The binder covers a mostly helical face of VapC, a ribonuclease best known as the toxin of a bacterial toxin-antitoxin pair. Part of this face is greasy, lined with aliphatic and aromatic side chains. Around it run loops and helix ends that carry both acidic and basic residues and expose some backbone. The binder is an antibody Fv, a VH paired with a VL. Every structure and every verdict on binding here comes from computation, and no experiment stands behind them.

Target, VapC: MGEGFLIDTNILIYYLADAMPEEELPKVEEILRKSFNVSIITKIEFLGWKGHTLEGFEKSKELISFAHVIPLTDEIADIAIELRRKVKVKLPDAVIAATALRHNLTLVTKNVKDFEKIEGLRIYNPFEKVDKRC
Starting Fv, VH then VL: VH: EVQLQQSGVELVRAGSSVKMSCKASGYTDTDGAINWVKQRPGQGLEWIGYNEIGTGATTYNEKFKGKTTLTVDKSSNTAYMQLRSLTSEDSAVYFCARPKGRRSSRYRIYWGQGTTLTVSS VL: DIQMTQIPSSLSASLGDRVSISCRASQDVDDFVNWYQQKPDGTIKLLIYFADNLQSGVPSRFSGSGSGTDYSLTISNLEQEDIATYFCQQFDEIPRTFGGGTKLEIK

Structure prediction before any mutation:
């Protein structure tokens, strides 16, 4: 019944580095517990990141082991092809967006500008400043 | 309170070796990496490498392989850097730095005060 | 290795001025850039992490911006205590590399 999410590479890096905004961390952790979906592209980028320390790589392997890794299917590829014909988007981002669209998932990312031109794609940016006072 | 306390000024002869220390206090965890950084007078910063505190594993900048040895003593929470075959190019201030990425806290990097090494011929 | 080119190498400004320091990476570093302040006594601290996040305890007159290969540190309402040398650093890959530094003086 709840909203589903697809997590972008940089969000996972920020999370392990404790660089997430403090006020959004509870929501991000709930997403990771309840709806931890990633594209196969995200897995490759996250574990292949050249910035990892040795310990960081091992922690990253452990974290991604809890994710549902969505493969690049022909259906997702067809959507990605159409996206790249319609808008200027890099191949990895096109596959990530197509994965979110195919599975009706909200993309969790800081990089809104690269994705905002993609119609029908829902985005949650934990770094967007929101003034909520109760 | 987290602090990185580095050993004092070193004046040494060319061709010898030196070992300097970086002691952490106020830390409760045993993971993460201690980085070492070189700063020559009037120049920028060069990353030397790091020790993984939990495993003792070390990664070096290729430029400093053979020149340096990085070690950690977990029981005293102290990291060490040994420099060998010293030349005047090794005269610099050396810093240790330790990122502290705790889950319930903000991203931080703690820096030691620096150890000044002067190599005389 | 990723080269970080920092401009200017030195800067002289007046109290209350707004100044900007530029840092360009030799390749896209995907916002994995930190900014450091080194005071005249040699002590170093983190100002900005992940390109645009202000470290706790750092005055709000400091800000970071940029993406891809081009990053900036901006100091508004310059104060006497801002006399320092500023460094950018990439951590998108190992080895970590720093910009050459910008020495800021108040005239």
């Amino acid at each position: 019944m709840g909203e589903g999410f697809l997590i972008d590479t940089n969000i996972l890096i920020y999370y392990l580095a404790d660089a997430m905004p403090e006020e959004e961390l509870p929501k991000v952790e709930e997403i990771l517990r309840k709806s931890f979906n990633v594209s196969i592209i995200t897995k490759i980028e996250f574990l292949g990141w050249k910035g990892h320390t040795l310990e960081g790589f091992e922690k990253s392997k452990e974290l991604i082991s809890f994710a549902h890794v969505i493969p690049l299917t022909d259906e997702i590829a067809d959507i990605a092809i159409e996206l790249r014909r319609k808008v200027k988007v890099k191949l990895p981002d096109a596959v990530i967006a197509a994965t979110a669209l195919r599975h009706n998932l909200t993309l969790v990312t800081k990089n809104v500008k690269d994705f905002e031109k993609i119609e029908g794609l829902r985005i949650y940016n934990p770094f967007e400043k929101v003034d909520k006072r109760c | 309170e987290v602090q990185l306390q580095q050993s004092g000024v070193e004046l040494v002869r060319a061709g010898s070796s030196v070992k300097m220390s970086c002691k952490a206090s106020g830390y409760t965890d045993t993971d993460g990496a201690i980085n070492w950084v070189k700063q020559r007078p009037g120049q920028g910063l060069e990353w030397i490498g790091y020790n993984e505190i939990g495993t003792g594993a070390t990664t070096y900048n290729e430029k400093f392989k053979g020149k340096t040895t990085l070690t950690v003593d977990k029981s005293s929470n102290t990291a060490y850097m040994q420099l060998r075959s010293l030349t005047s190019e090794d005269s610099a201030v050396y810093f240790c730095a330790r990122p502290k990425g705790r889950r319930s806290s903000r991203y931080r990097i703690y820096w030691g005060q620096g150890t000044t090494l002067t190599v005389s011929s | 290795d990723i080269q970080m080119t920092q401009i200017p190498s030195s800067l002289s400004a007046s109290l209350g001025d707004r100044v900007s320091i530029s840092c360009r990476a030799s390749q896209d570093v995907d916002d994995f850039v930190n900014w450091y302040q080194q005071k005249p006594d040699g002590t170093i601290k983190l100002l900005i992490y992940f390109a645009d996040n202000l470290q706790s305890g750092v005055p709000s007159r400091f800000s970071g911006s940029g993406s891809g290969t081009d990053y900036s540190l901006t100091i508004s309402n310059l104060e006497q205590e801002d006399i320092a040398t500023y460094f950018c650093q990439q951590f998108d890959e190992i080895p970590r590399t720093f910009g050459g530094g910008t020495k800021l003086e108040i005239k």

Residues are numbered sequentially along each chain as shown, not by an antibody scheme. In the starting model, VH lies over target Leu54, Glu55 and Lys59 and reaches Asp18 through CDR-H3. VL covers target Tyr14, Ala17 and Trp49. Each candidate below changes the running best, which at first is the starting Fv.

The first candidate carries D30S/F32G in VL, both in CDR-L1. Asp30 hydrogen-bonds to target Asn10, and Phe32 packs against target Ile13 and Trp49. Predicted affinity decreases sharply, and the starting Fv remains the running best. Neither new residue keeps a steady contact, although VL Phe50 now reaches Ile13 and VH Arg102 hydrogen-bonds to the backbone of Leu16. Glycine has no side chain, so lost aromatic packing probably contributes, but the two swaps are not separated.

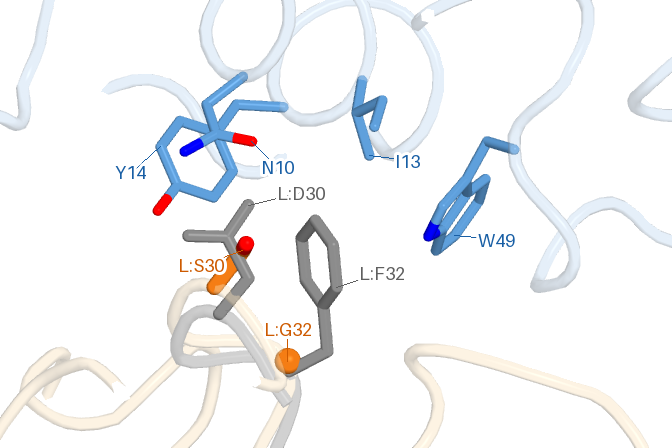
VL D30S/F32G, with the old side chains in gray, the new ones in orange and the target's Asn10, Ile13, Tyr14 and Trp49 in blue. In every panel, a dashed line is a polar contact in that particular model; the discussion ignores those that don't recur across predictions.

The next candidate combines T59Y/R102D in VH with D30S/F50M in VL. VH Thr59 only grazes target Leu54, while the backbone of VH Arg102 hydrogen-bonds to Asp18. VL Asp30 holds Asn10, and VL Phe50 packs on Tyr14, Ala17 and Ala19. This version is predicted to bind worse and is set aside. Met50 keeps all three of its predecessor's contacts, but Tyr59 and Asp102 find no steady partner and Ser30 just brushes Tyr14. VH Tyr107 also loses its backbone pairing with Asp18 and its packing on Ala19. A negative Asp102 near the target's own Asp18 may be part of the problem.

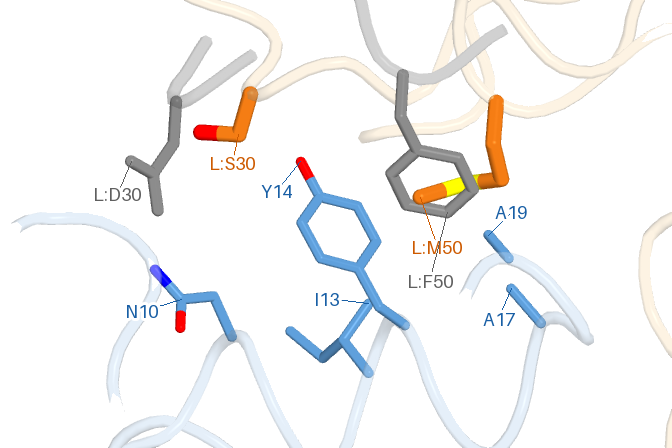
VL D30S/F50M beside the target's Asn10, Ile13, Tyr14, Ala17 and Ala19.

Another candidate joins G101Q in VH to D52Y/E93T/R96K in VL. VH Gly101 lightly touches target Asp18. VL Asp52 forms a salt bridge with Lys110, Glu93 packs on Lys50, and Arg96 hydrogen-bonds to the backbone of Gly51. Computed binding goes down by a wide margin, so nothing is carried forward. The model offers no pose firm enough to read new contacts from. Two of the swaps remove a negative charge that faces a target lysine, which may matter, but the damage cannot be assigned to any one of the four.

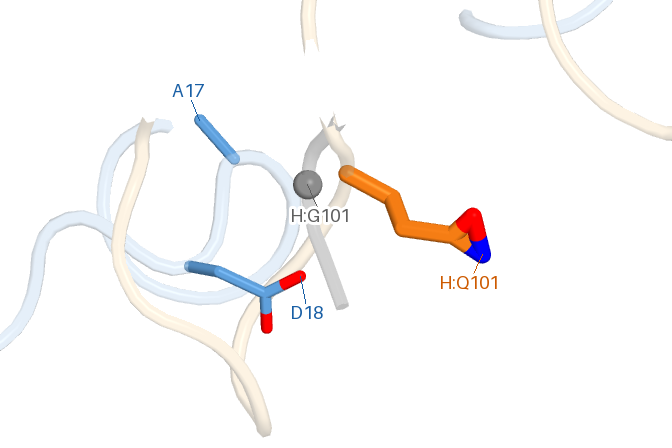
VH G101Q laid onto the earlier design's pose, near the target's Ala17 and Asp18.

P99R/S104G follows, both in CDR-H3 of VH. Neither Pro99 nor Ser104 has a steady contact with the target. The pair is predicted to bind better and becomes the new running best. Arg99 now packs on target Ala17 and hydrogen-bonds to its backbone, while Gly104 still makes no steady contact. The longer, polar arginine is the likelier source of the gain, though glycine's effect on the loop is untested.

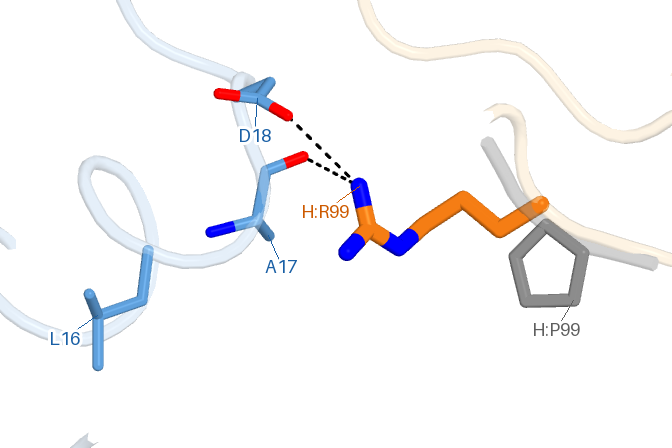
VH P99R near the target's Leu16, Ala17 and Asp18.

The candidate after that places S105R in VH and E93G in VL. VH Ser105 barely meets target Asp18, and VL Glu93 packs on Lys50. Predicted affinity decreases, and the running best stands. Arg105 does gain a salt bridge with Glu29 and packing on Leu25, but Gly93 touches nothing. VH Tyr50 loses its hydrogen bond to the backbone of Leu54, and VH Glu52 trades packing on Glu55 for packing on Thr53. The new salt bridge apparently does not make up for what is lost elsewhere.

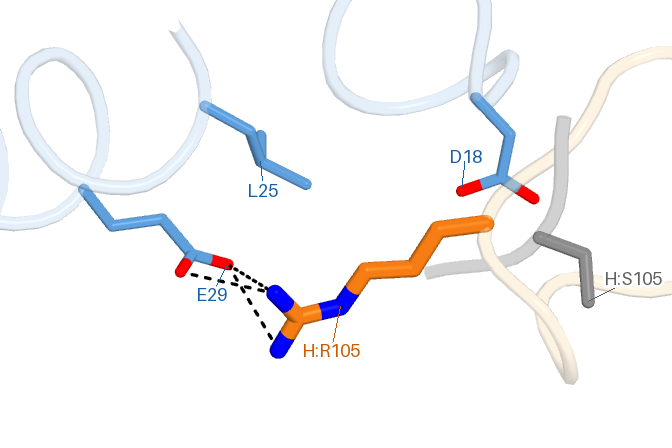
VH S105R near the target's Asp18, Leu25 and Glu29.

R106G in VH is then paired with N53M in VL. In the running best, VH Arg106 makes only slight contact with target Asp18 and Glu22, and VL Asn53 is similarly loose against Lys110 and Phe127. Computed binding goes up, and both swaps are kept. The backbone of Gly106 now hydrogen-bonds to Asp18, and Met53 packs on Tyr14, Lys110 and Phe127. Methionine's longer, nonpolar side chain plausibly suits that patch better than asparagine, but the two effects are not isolated.

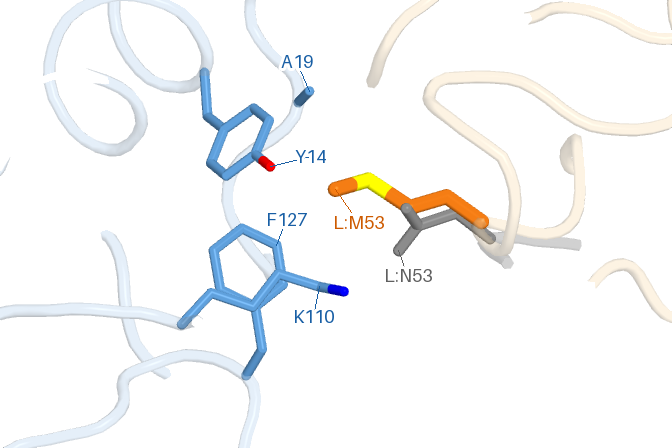
VL N53M among the target's Tyr14, Ala19, Lys110 and Phe127.

F32M/D52E tests two VL positions together. Phe32 now packs on target Asn10, Ile13 and Trp49, and Asp52 holds its salt bridge with Lys110. Predicted affinity is essentially unchanged, so the running best stays as it is. Met32 keeps Ile13 and Trp49 but lets go of Asn10, while Glu52 preserves the salt bridge. Both swaps are conservative, one keeping bulk and the other keeping charge, which fits the flat result.

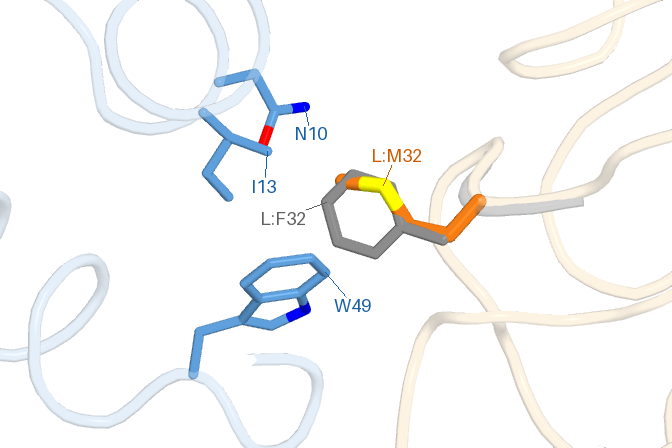
VL F32M beside the target's Asn10, Ile13 and Trp49.

In VH, E52K/G106Y changes CDR-H2 and CDR-H3 at once. Glu52 hydrogen-bonds to the backbone of target Leu54 and Glu55 and packs on both, despite sitting close to the like charge of Glu55. Gly106 offers its backbone to Asp18. This candidate is predicted to bind much worse and is dropped. On charge alone, a lysine facing Glu55 looks attractive, yet no reliable pose emerges, so the contacts cannot say which swap does the harm.

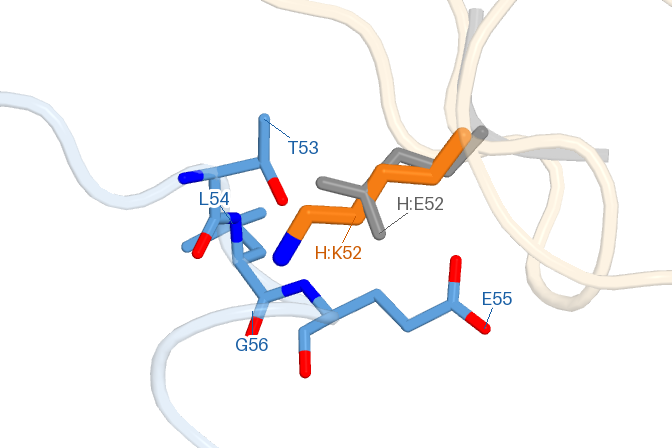
VH E52K laid onto the earlier design's pose, near the target's Thr53, Leu54, Glu55 and Gly56.

D31R/Y50Q also falls in VH. Asp31 lies near the like charge of target Glu55 but forms a salt bridge with Lys59, and Tyr50 packs on Thr53. Computed binding goes down, leaving the running best in place. Gln50 still packs on Thr53, whereas Arg31 only skims Glu55, and the backbone hydrogen bond from VH Gly32 to Glu55 disappears. Reversing the charge at 31 gives up the attraction to Lys59, a likely part of the cost.

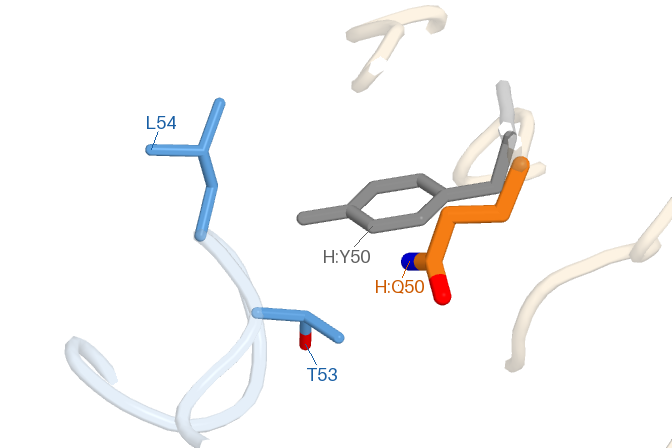
VH Y50Q near the target's Thr53 and Leu54.

A broader candidate sets G104E in VH alongside F91H/D92H/R96F in VL. VH Gly104 barely reaches target Asp18. VL Phe91 packs on Trp49, Asp92 hydrogen-bonds to Trp49 and pairs by backbone with Gly51, and Arg96 hydrogen-bonds to the backbone of Gly51. It is predicted to bind worse, and none of it is retained. His91 just grazes Trp49, His92 keeps only a backbone hydrogen bond there, and neither Glu104 nor Phe96 makes a steady contact. VL Glu93 gains a salt bridge with Lys50, but VL Phe32 loses Asn10. Phenylalanine cannot replace arginine's polar contact with Gly51, one probable loss among several.

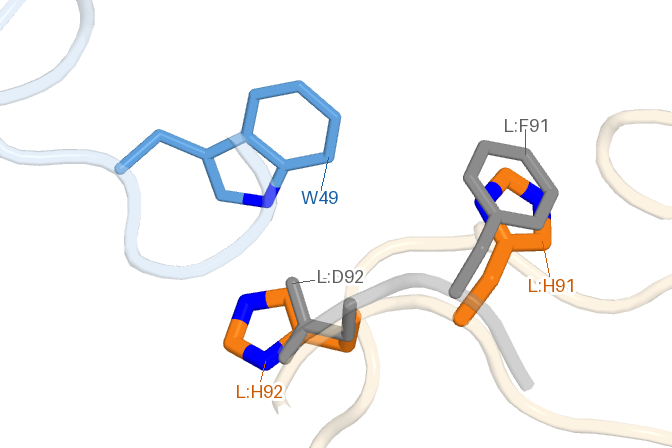
VL F91H/D92H against the target's Trp49.

I34S/T55Y/G101T in VH comes with D31G in VL. None of the four original residues has a steady contact with the target. Predicted affinity increases, and all four swaps enter the running best. Only Tyr55 gains direct contacts, packing on Leu54, Glu55 and Glu58. Elsewhere in VH, Lys100 forms a salt bridge with Asp18 and Arg103 hydrogen-bonds to the backbone of Tyr15, while Arg99 loses its hydrogen bond to Ala17. The broad aromatic ring of Tyr55 is a reasonable explanation, but the other three swaps may also contribute.

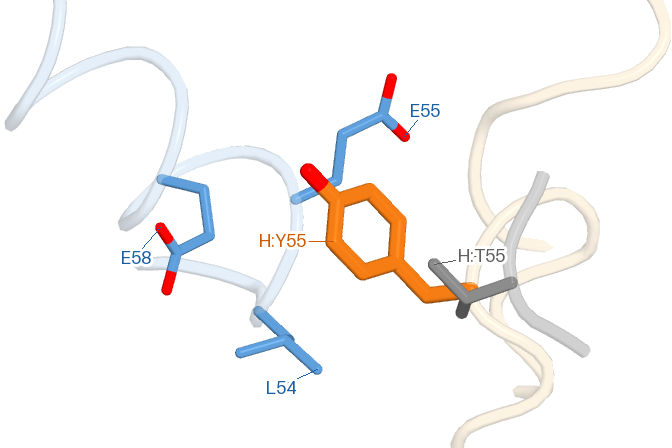
VH T55Y over the target's Leu54, Glu55 and Glu58.

Y50L in VH and F32L in VL each replace an aromatic residue with leucine. VH Tyr50 packs on target Thr53, and VL Phe32 packs on Asn10, Ile13 and Trp49. Computed binding drops, and the running best is unchanged. Leu50 still packs on Thr53, and Leu32 keeps Ile13 and Trp49 but not Asn10. VH Gly32 loses its hydrogen bond to Glu55, and VL Met53 withdraws from Tyr14 and Lys110. Leucine's smaller, non-aromatic side chain may fill these sites less well.

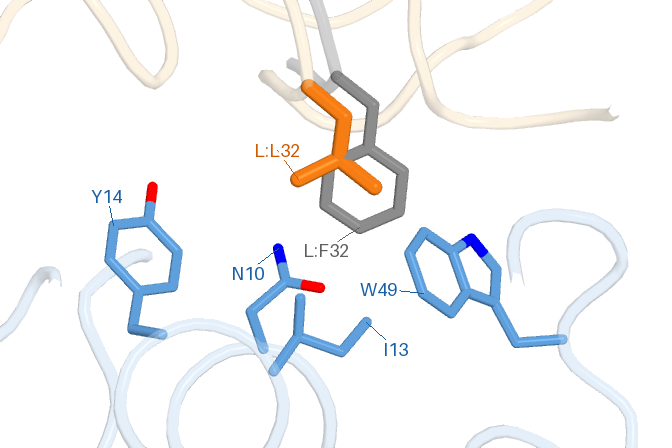
VL F32L beside the target's Asn10, Ile13, Tyr14 and Trp49.

D31G/R99K returns to VH. Asp31 packs on target Glu55 despite their like charges, and Arg99 now only brushes Leu16 and Ala17. The prediction barely moves, and the running best is retained. Gly31 touches Glu55 lightly, and Lys99 has no steady contact. Relief from the like charge may offset the lost packing at 31.

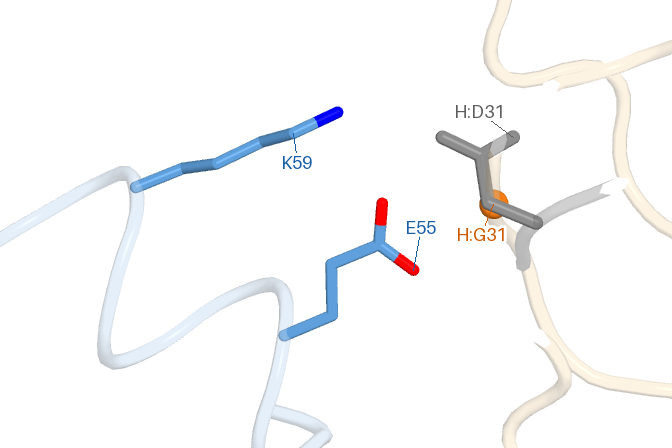
VH D31G near the target's Glu55 and Lys59.

D31I/G106K, again in VH, starts from the same Asp31 contact and from the backbone hydrogen bond between Gly106 and target Asp18. This candidate is predicted to bind worse and goes no further. Ile31 reaches nothing, and Lys106 merely grazes Asp18 and Glu22. The hydrogen bonds from VH Gly32 to Glu55 and from VH Arg103 to Tyr15 vanish, as does the salt bridge between VH Lys100 and Asp18. A greasy isoleucine has little to gain beside charged Glu55, though Lys106 may share the blame.

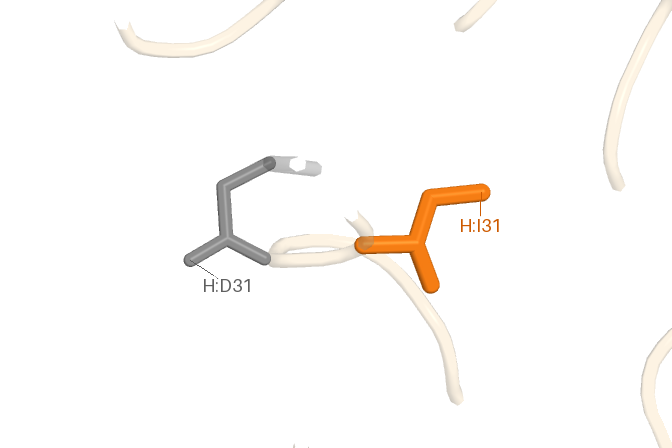
VH D31I, with the earlier binder laid onto the new pose and no target residue close enough to be drawn.

The best design overall is therefore the one that took in T55Y and its three companions. It differs from the starting Fv by I34S/T55Y/P99R/G101T/S104G/R106G in VH and D31G/N53M in VL, and its predicted affinity is far higher.

Final Fv, VH then VL: VH: EVQLQQSGVELVRAGSSVKMSCKASGYTDTDGASNWVKQRPGQGLEWIGYNEIGYGATTYNEKFKGKTTLTVDKSSNTAYMQLRSLTSEDSAVYFCARRKTRRGSGYRIYWGQGTTLTVSS VL: DIQMTQIPSSLSASLGDRVSISCRASQDVDGFVNWYQQKPDGTIKLLIYFADMLQSGVPSRFSGSGSGTDYSLTISNLEQEDIATYFCQQFDEIPRTFGGGTKLEIK

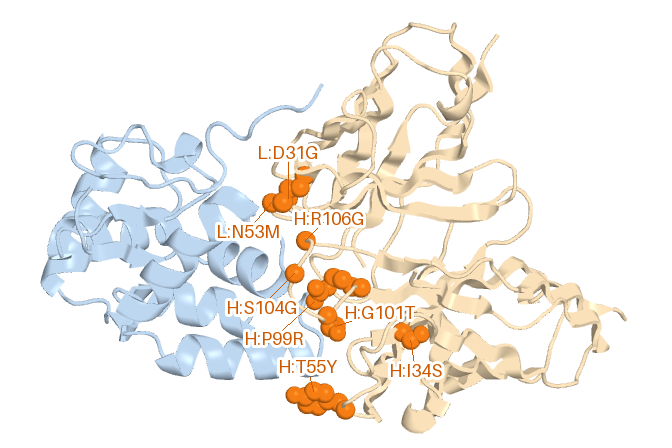
The whole final complex, with the target in pale blue, the binder in pale orange and the side chains that differ from the start as orange spheres.

The predictions favor a binder that matches each part of this surface in kind. Over target Ile13 and Trp49, VL 32 wants a large nonpolar side chain: phenylalanine serves, methionine appears tolerable, and glycine and leucine both appear in weaker candidates. VL Phe91 also packs on Trp49, and VL Met53 suits the patch around Tyr14 and Phe127. Near Lys110, VL 52 favors an acid, either aspartate or glutamate. VL Asp30, Asp92, Glu93 and Arg96 are best left alone, since every candidate that changes them does worse, though always with other swaps present.

On the VH side, Glu52 is worth keeping for its hydrogen bonds to the target backbone, and Tyr55 adds packing over Leu54 and Glu58. Tyr50 also looks worth keeping, although its replacements still touch Thr53. Position 31 accepts aspartate or glycine, while arginine and isoleucine appear only in weaker candidates. Near target Asp18, glycine at VH 106 is favored over the arginine, tyrosine and lysine tried there, with the caveat that each comparison includes another swap. Position 99 looks forgiving between arginine and lysine. The main things to avoid are shrinking the side chains that cover Trp49, removing acids that face target lysines, and counting on a new salt bridge to repay contacts lost elsewhere.